Mutating a minibinder against a DUF2833 domain-containing protein

The target was a DUF2833 domain-containing protein: MRIYKANWLHLYMAALALADSDREEMDRLEAGRDPINVLTASSGDPTVHHISDDSGRVLAVGGHQNGVIWFVHTKHTEALSHIGKRRMLRLLARHLIHIKREAHRARPADQFHFTNVVSVDNQAHIKLLEHLGAVWWGDEVTINGHQFRQFFF

The starting binder was: MDERELSMALFSYEILFESSSRDDEDFKELEREYIKFLKSGGNPEKFERFVKVLRKVFAKKIKNFRRV

Co-folded model of the target and the binder:
């Protein structure tokens, strides 16, 4: 299990195997979007990385643009053992530390470097963000009829 | 005014500033409230108004940042 810069094919494979929780989140933000189009539109972004298993299955893809961080996982992540999930979490945490250090060098005065929103109904994603050290802006916001919370790193 | 909340607001504002066109009406409304807040020297009531408009505009535009 390793983390590398993603290409178009990693994004395409992630879209084909997108976990139901992240597919549902995508629709909460805007209904009727094609996951293939949404994810592959990030092709060529140097911040976009993938995590894959030793068999070449894409477990997750993520990136950041203009201070907005994003991440999705696949059904292959859901199939990981407990040990595999912990290893993936360590990779995510290490990568987050790395990109925060880069962002801090570029903007030393900023207290926060990344933000996004997550649906209150996506409890698994909220728990992941809390484990990674996210800070929350208190009040919920409504997007497309769903309640979301804004988090910061 | 909480320093952490100010930092969250300013970071979120900068994201919208860098991603918005000059013709963006929602951003223009937000920018007016930001300028009022700055001219007031940090008045708490102006901050609350700025935050209210900021969170509304951010929620409306977040889908445009190519995310899940």
């Amino acid at each position: 299990m390793r983390i590398y810069k993603a290409n178009w094919l990693h994004l395409y494979m992630a879209a084909l195997a997108l976990a139901d929780s992240d597919r549902e989140e995508m629709d909460r933000l805007e209904a009727g979007r094609d996951p293939i189009n949404v994810l592959t539109a990030s092709s060529g972004d140097p911040t976009v990385h993938h995590i894959s298993d030793d068999s070449g299955r894409v477990l997750a893809v993520g990136g950041h643009q203009n201070g907005v961080i994003w991440f999705v996982h696949t059904k292959h992540t859901e199939a990981l053992s407990h040990i595999g999930k912990r290893r993936m979490l360590r990779l995510l945490a290490r990568h987050l530390i790395h990109i925060k250090r880069e962002a801090h060098r570029a903007r030393p005065a900023d207290q926060f470097h990344f933000t996004n929103v997550v649906s209150v109904d996506n409890q698994a994603h909220i728990k992941l963000l809390e484990h990674l050290g996210a800070v929350w802006w208190g009040d919920e916001v409504t997007i497309n009829g769903h309640q979301f919370r804004q988090f910061f790193f | 005014m909480d320093e952490r909340e100010l930092s969250m607001a300013l970071f979120s504002y900068e994201i919208l500033f860098e991603s918005s066109s000059r013709d963006d009406e929602d951003f223009k409304e937000l920018e007016r409230e930001y300028i009022k807040f700055l001219k007031s020297g940090g008045n708490p009531e102006k901050f609350e108004r700025f935050v209210k408009v900021l969170r509304k505009v951010f929620a409306k535009k977040i889908k445009n940042f190519r995310r899940v």

All structures and outcomes here were computed, and none was confirmed by experiment.

Variant 1. The binder's mutations were E to R at position 14, in helix 1, and R to S at position 66, in the tail. E14 had grazed target R107, and R66 had hydrogen-bonded to the backbone of target A41. This binder was predicted to bind more strongly than the start and became the running best. R14 formed a salt bridge with target D110, despite lying near the like-charged R107, and S66 hydrogen-bonded to target N116. Either new pairing may have supplied the gain.

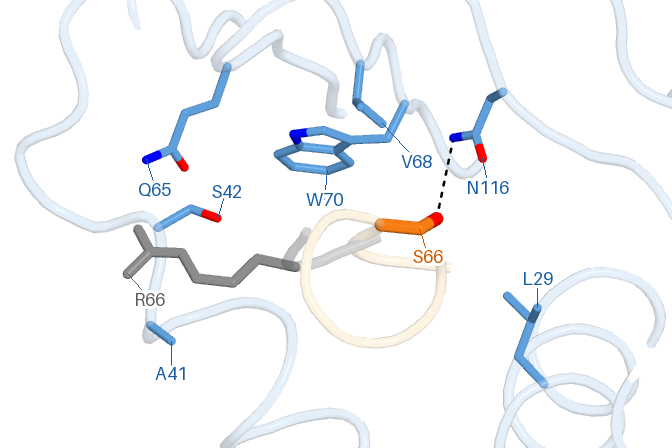
R to S at position 66 near target A41 and N116, with the old side chain gray, the new one orange and target residues blue. The close-ups each come from a single predicted structure, whose polar contacts are dashed; the text counts only contacts that most of the models share.

Variant 2. Next came M to L at position 8, F to G at 11 and K to M at 63. M8 had lain against target F112, V135, W137 and F152, F11 against G67, F112 through T115 and F152, and K63 against E30. The predicted effect on binding was strongly unfavorable. L8 lost target V135, G11 made no lasting contact, and M63 moved to target L29. Glycine may have loosened helix 1, though the three effects could not be separated.

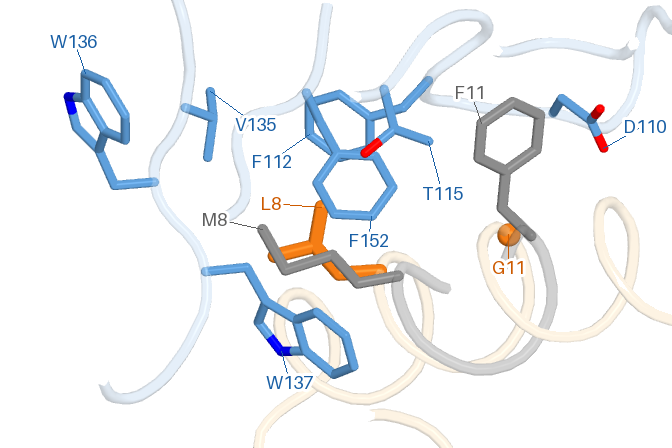
M to L at position 8 and F to G at 11, near target F112, W137 and F152.

Variant 3. This combined R to E at position 4, which had touched target F112 and V135, with F to A at 11, removing the ring beside target F112 and F152. What the pair did, basically, was leave predicted binding as it was, so the running best stayed. E4 kept the same neighbors, while A11 only brushed the target. The ring was apparently dispensable. Alanine favors a helix, which suggested that glycine's flexibility, or the accompanying mutations, had caused the previous loss.

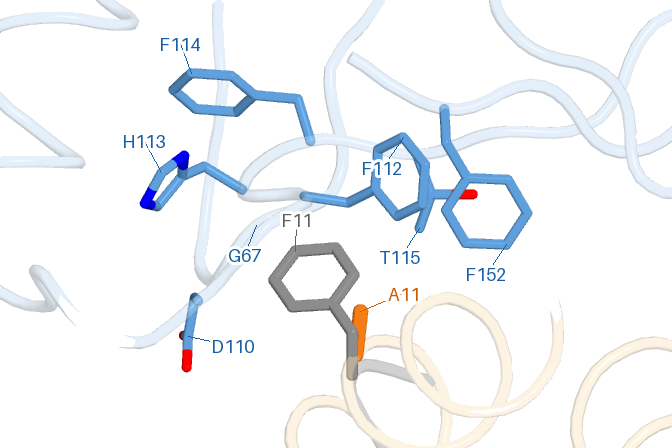
F to A at position 11, near target F112, T115 and F152.

Variant 4. The mutations were E to Y at position 5, F to L at 11 and K to T at 63. E5 had hydrogen-bonded to target W137, F11 had covered the target strand around F114, and K63 had met target E30. For this variant, the modelled interface bound about as well as before, and nothing was kept. Y5 touched W137 without the hydrogen bond, L11 retained most of the ring's contacts, and T63 reached target L29. All three positions seemed to allow some latitude.

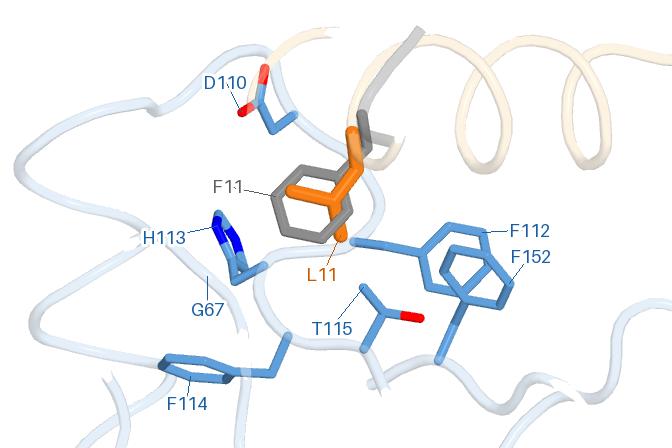
F to L at position 11, near target F112, F114 and F152.

Variant 5. Here the binder took S to A at position 7, S to T at 12 and R to P at 67. S7 had hydrogen-bonded to target Q111, S12 to Q150, and R67 to S42 while resting on W70. Following these mutations, the complex showed improved predicted binding, and all three joined the running best. A7 still lay against target Q111 and F112, and T12 preserved the bond to Q150. P67 nestled against target V38 and W70, with its backbone bonded to R33, while the binder's V68 gained a backbone bond to target N116. Proline may have steadied the tail and alanine the helix, but neither was tested alone.

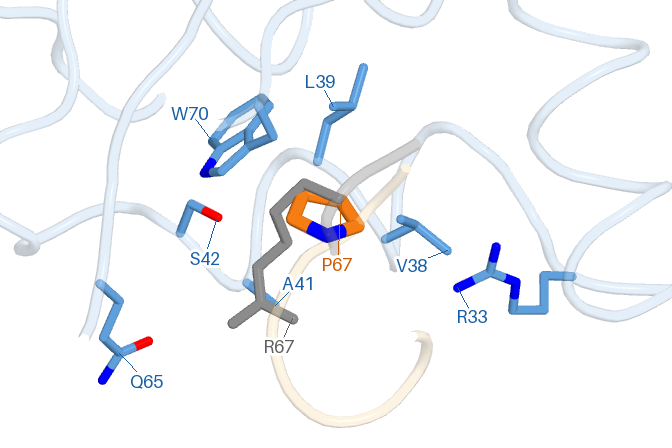
R to P at position 67, near target R33, V38 and W70.

Variant 6. This tried M to K at position 8, amid target F112, V135, W137 and F152, and S to N at 19, which had made no stable contact. The binder was predicted to bind about as strongly as the running best, which stayed. K8 kept the aromatic neighbors, lost V135 and hydrogen-bonded to the backbone of target W136. N19 bonded to target N66. Lysine's long carbon chain probably stood in for methionine, and the added bonds brought no evident net gain.

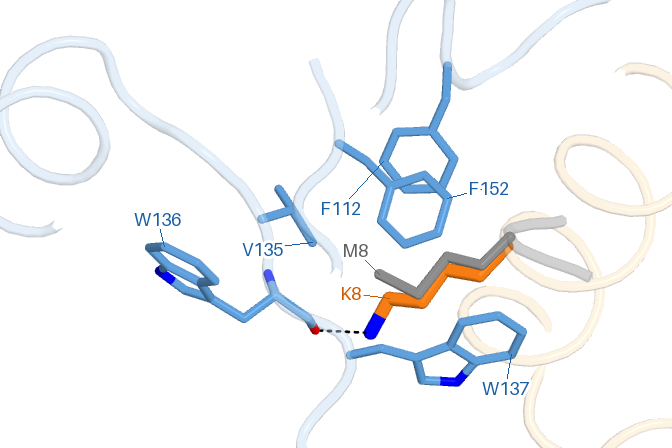
M to K at position 8, near target F112, W136 and W137.

Variant 7. Next were A to E at position 9 and R to V at 55, in helix 3. Both old residues had touched target W137, and R55 had also reached V141 and hydrogen-bonded to the backbone of D139. The computed effect was unfavorable, and the pair was dropped. E9 and V55 still met W137, but the D139 contact vanished, as did the hold of the binder's E5 on W137. Valine was probably too short and nonpolar to replace arginine, although E9 may have contributed.

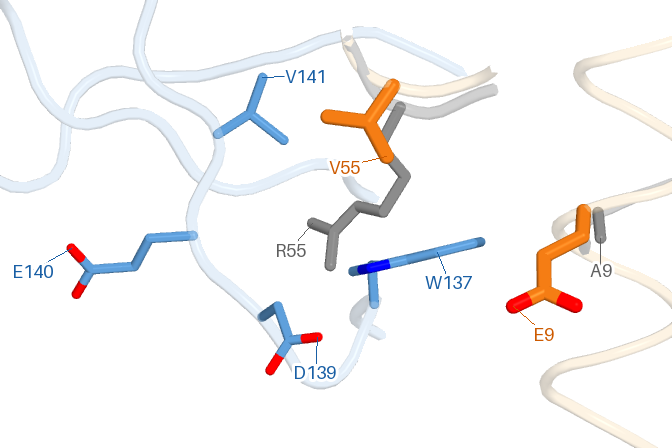
R to V at position 55 and A to E at 9, near target W137, D139 and V141.

Variant 8. The mutations were T to L at position 12, the hydrogen-bond partner of target Q150, and V to M at 51, which had rested on target W137. Basically, they sharply reduced predicted binding. L12 touched target W137, Q150 and F152 but could not make the hydrogen bond, and M51 stayed on W137. The larger side chains may have crowded this spot or left Q150 without a partner.

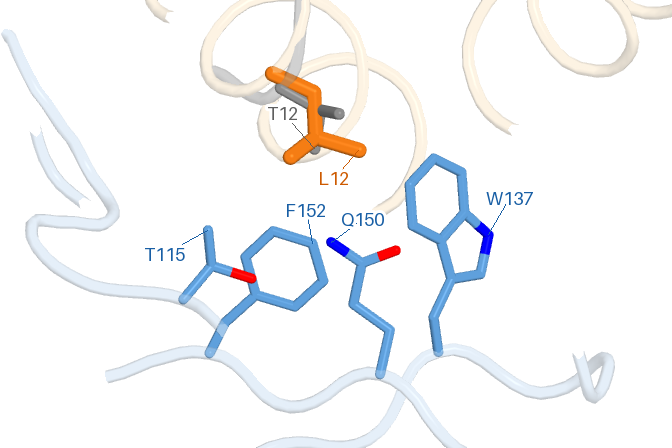
T to L at position 12, near target W137, Q150 and F152.

Variant 9. This paired R to I at position 4, beside target F112 and V135, with A to V at 59, beside target V141 and I143. The interface was predicted to bind essentially no differently, and neither mutation was kept. I4 only skimmed the target, and V59 retained the same neighbors, while the binder's I62 lost target V117. The hydrophobic patch apparently accepted a little more bulk without rewarding it.

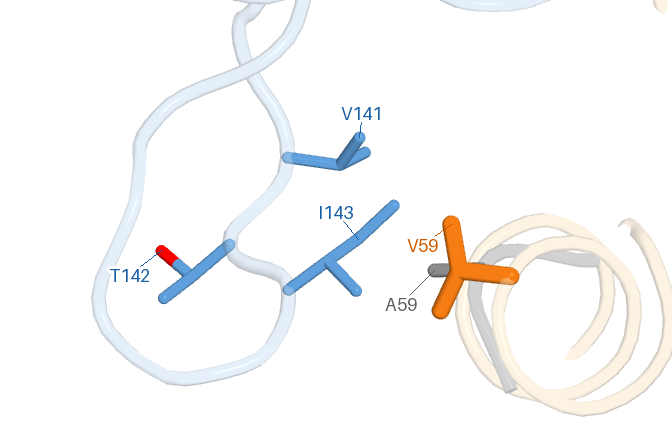
A to V at position 59, near target V141 and I143.

Variant 10. Three earlier mutations returned together: R to E at position 4, M to K at 8 and S to N at 19. R4 and M8 had shared target F112 and V135, while S19 had no regular partner. The complex showed largely unchanged predicted binding, and the running best stood. E4 touched only F112, while K8 and N19 again bonded to target W136 and N66. Since variant 6 had fared similarly with R4, the charge at position 4 seemed to matter little.

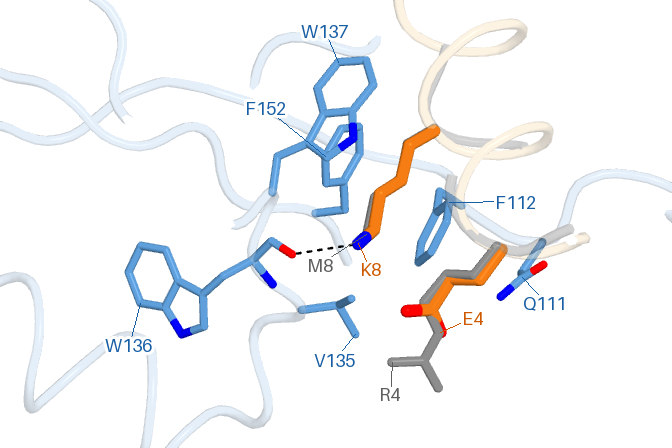
M to K at position 8 and R to E at 4, near target F112, V135 and W136.

Variant 11. The binder took K to H at position 63, next to target E30, and S to E at 66, where serine had touched target W70 and hydrogen-bonded to N116. It was predicted to bind more weakly than the running best. H63 stayed by E30. E66 kept W70 and made a backbone bond to target R33, but lost N116, and the binder's P67 and V68 lost their backbone bonds. Glutamate may have suited the site less well than compact serine, though histidine could have shared the blame.

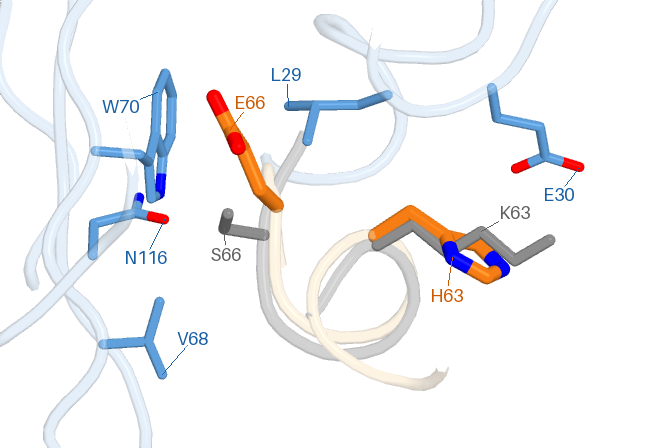
S to E at position 66 and K to H at 63, near target E30, W70 and N116.

Variant 12. This combined R to E at position 4, F to Y at 17 and S to N at 19. Only R4 had consistently touched the target, at F112 and V135. The computed effect was negligible, and none was carried forward. E4 kept F112, Y17 remained off the interface, and N19 bonded to target N66. Once more, that extra bond came with no apparent benefit.

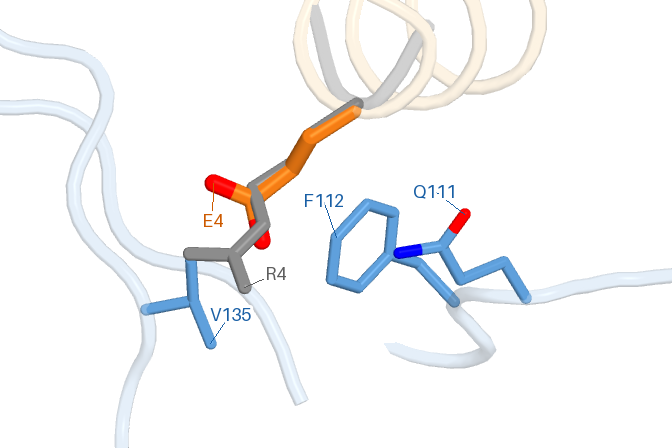
R to E at position 4, near target F112 and V135.

Variant 13. Next came I to N at position 15, R to K at 55 and I to T at 62. I15 had lain against target G67 and V68, R55 against W137, D139 and V141, and I62 against V68 and V117. What these did was greatly reduce predicted binding. K55 kept the backbone bond to D139, but N15 and T62 made only glancing contacts. Replacing both isoleucines with polar residues plausibly undid the packing around target V68, although a cost from lysine could not be excluded.

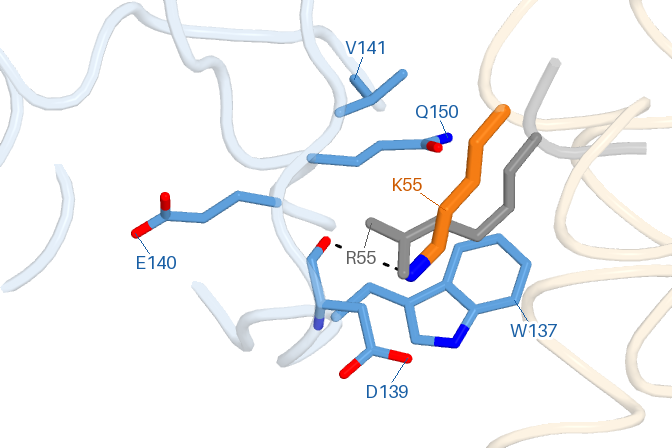
R to K at position 55, near target W137, D139 and V141.

Variant 14. The mutations were M to Y at position 8, T to L at 12 and R to V at 55. M8 had sat among the target's aromatic rings, T12 had bonded to target Q150, and R55 to the backbone of D139. For this variant, the modelled interface bound far worse. Y8 kept methionine's neighbors, but both hydrogen bonds disappeared, and V55 touched only target V141. L12 and V55 had each appeared in an earlier loss, making them the likelier causes.

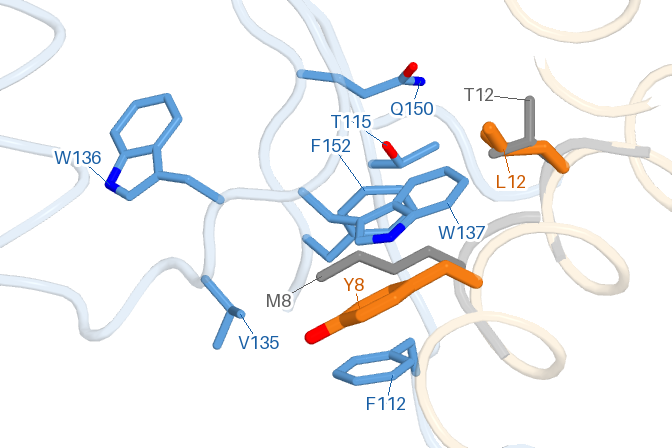
M to Y at position 8 and T to L at 12, near target W137, Q150 and F152.

Variant 15. This tried I to V at position 15, beside target G67 and V68, and E to K at 48, which had no lasting contact. Following these mutations, predicted binding was about the same, and the running best remained. V15 kept only G67, and K48 stayed clear of the target. A slightly smaller hydrophobic residue seemed sufficient at 15.

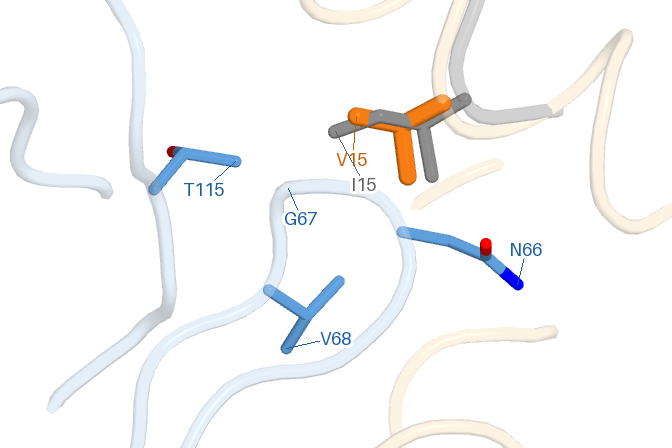
I to V at position 15, near target G67 and V68.

Variant 16. Here the binder took L to F at position 54, which had grazed target W137, and R to Y at 55, which had spanned target W137, D139 and V141. It was predicted to bind much more weakly than the running best. F54 brushed target Q150, and Y55 hydrogen-bonded to Q150 while losing D139. The binder's E5 also lost its bond to W137. The adjacent rings may have disturbed the fit around W137, or arginine's reach may have been missed.

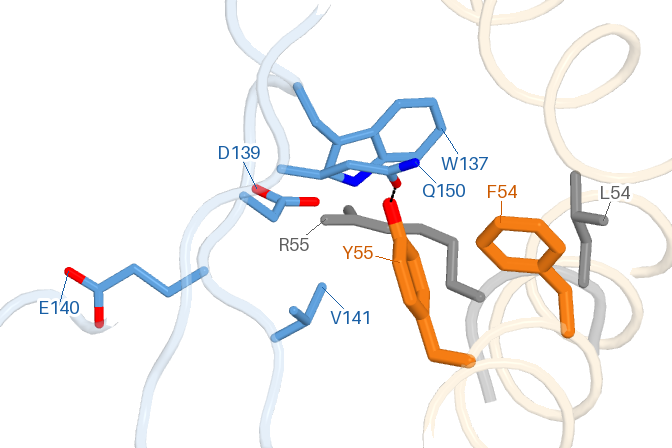
R to Y at position 55 and L to F at 54, near target W137, D139 and Q150.

Variant 17. This paired R to W at position 4, against target F112 and V135, with F to L at 11, along the target strand around F114. The predicted effect on binding was roughly neutral, and neither was kept. W4 retained its neighbors, and L11 lost only target G67, so both sites again looked permissive. The binder's P67 and V68 lost their backbone bonds to target R33 and N116, suggesting that those bonds were not essential.

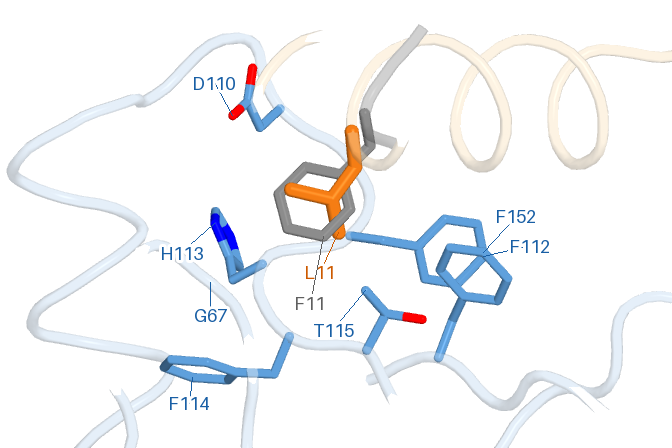
F to L at position 11, near target F112, T115 and F152.

The overall best was variant 5, which carried A7, T12, R14, S66 and P67. It had a confidently modelled interface and was predicted to bind far better than the start: MDERELAMALFTYRILFESSSRDDEDFKELEREYIKFLKSGGNPEKFERFVKVLRKVFAKKIKNFSPV

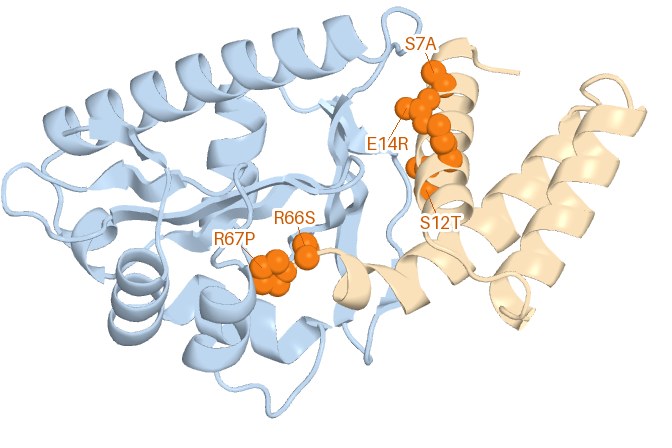
The whole final complex, with the target pale blue, the binder pale orange and side chains that differ from the start as orange spheres.

Because mutations always came in groups, the lessons about single positions were inferences. The predictions favored a small hydroxyl side chain at binder position 12, facing target Q150, and arginine at 55, lying across target W137 and V141 and bonding to the D139 backbone. Every variant with leucine at 12 or without arginine at 55 lost ground. They also favored hydrophobic residues at 15 and 62, near target V68. The gains came with R14 beside target D110, A7 against F112, and a tail with S66 at N116 and P67 against V38 and W70.

Binder position 8 accepted long, flexible methionine or lysine among the target's aromatic rings. Position 11 accepted phenylalanine, leucine or alanine despite its broad contact, and position 4 tolerated every residue tried. The predictions argued against glycine at 11, polar residues at 15 and 62 together, glutamate at 66 combined with histidine at 63, and added bulk around target W137 and Q150.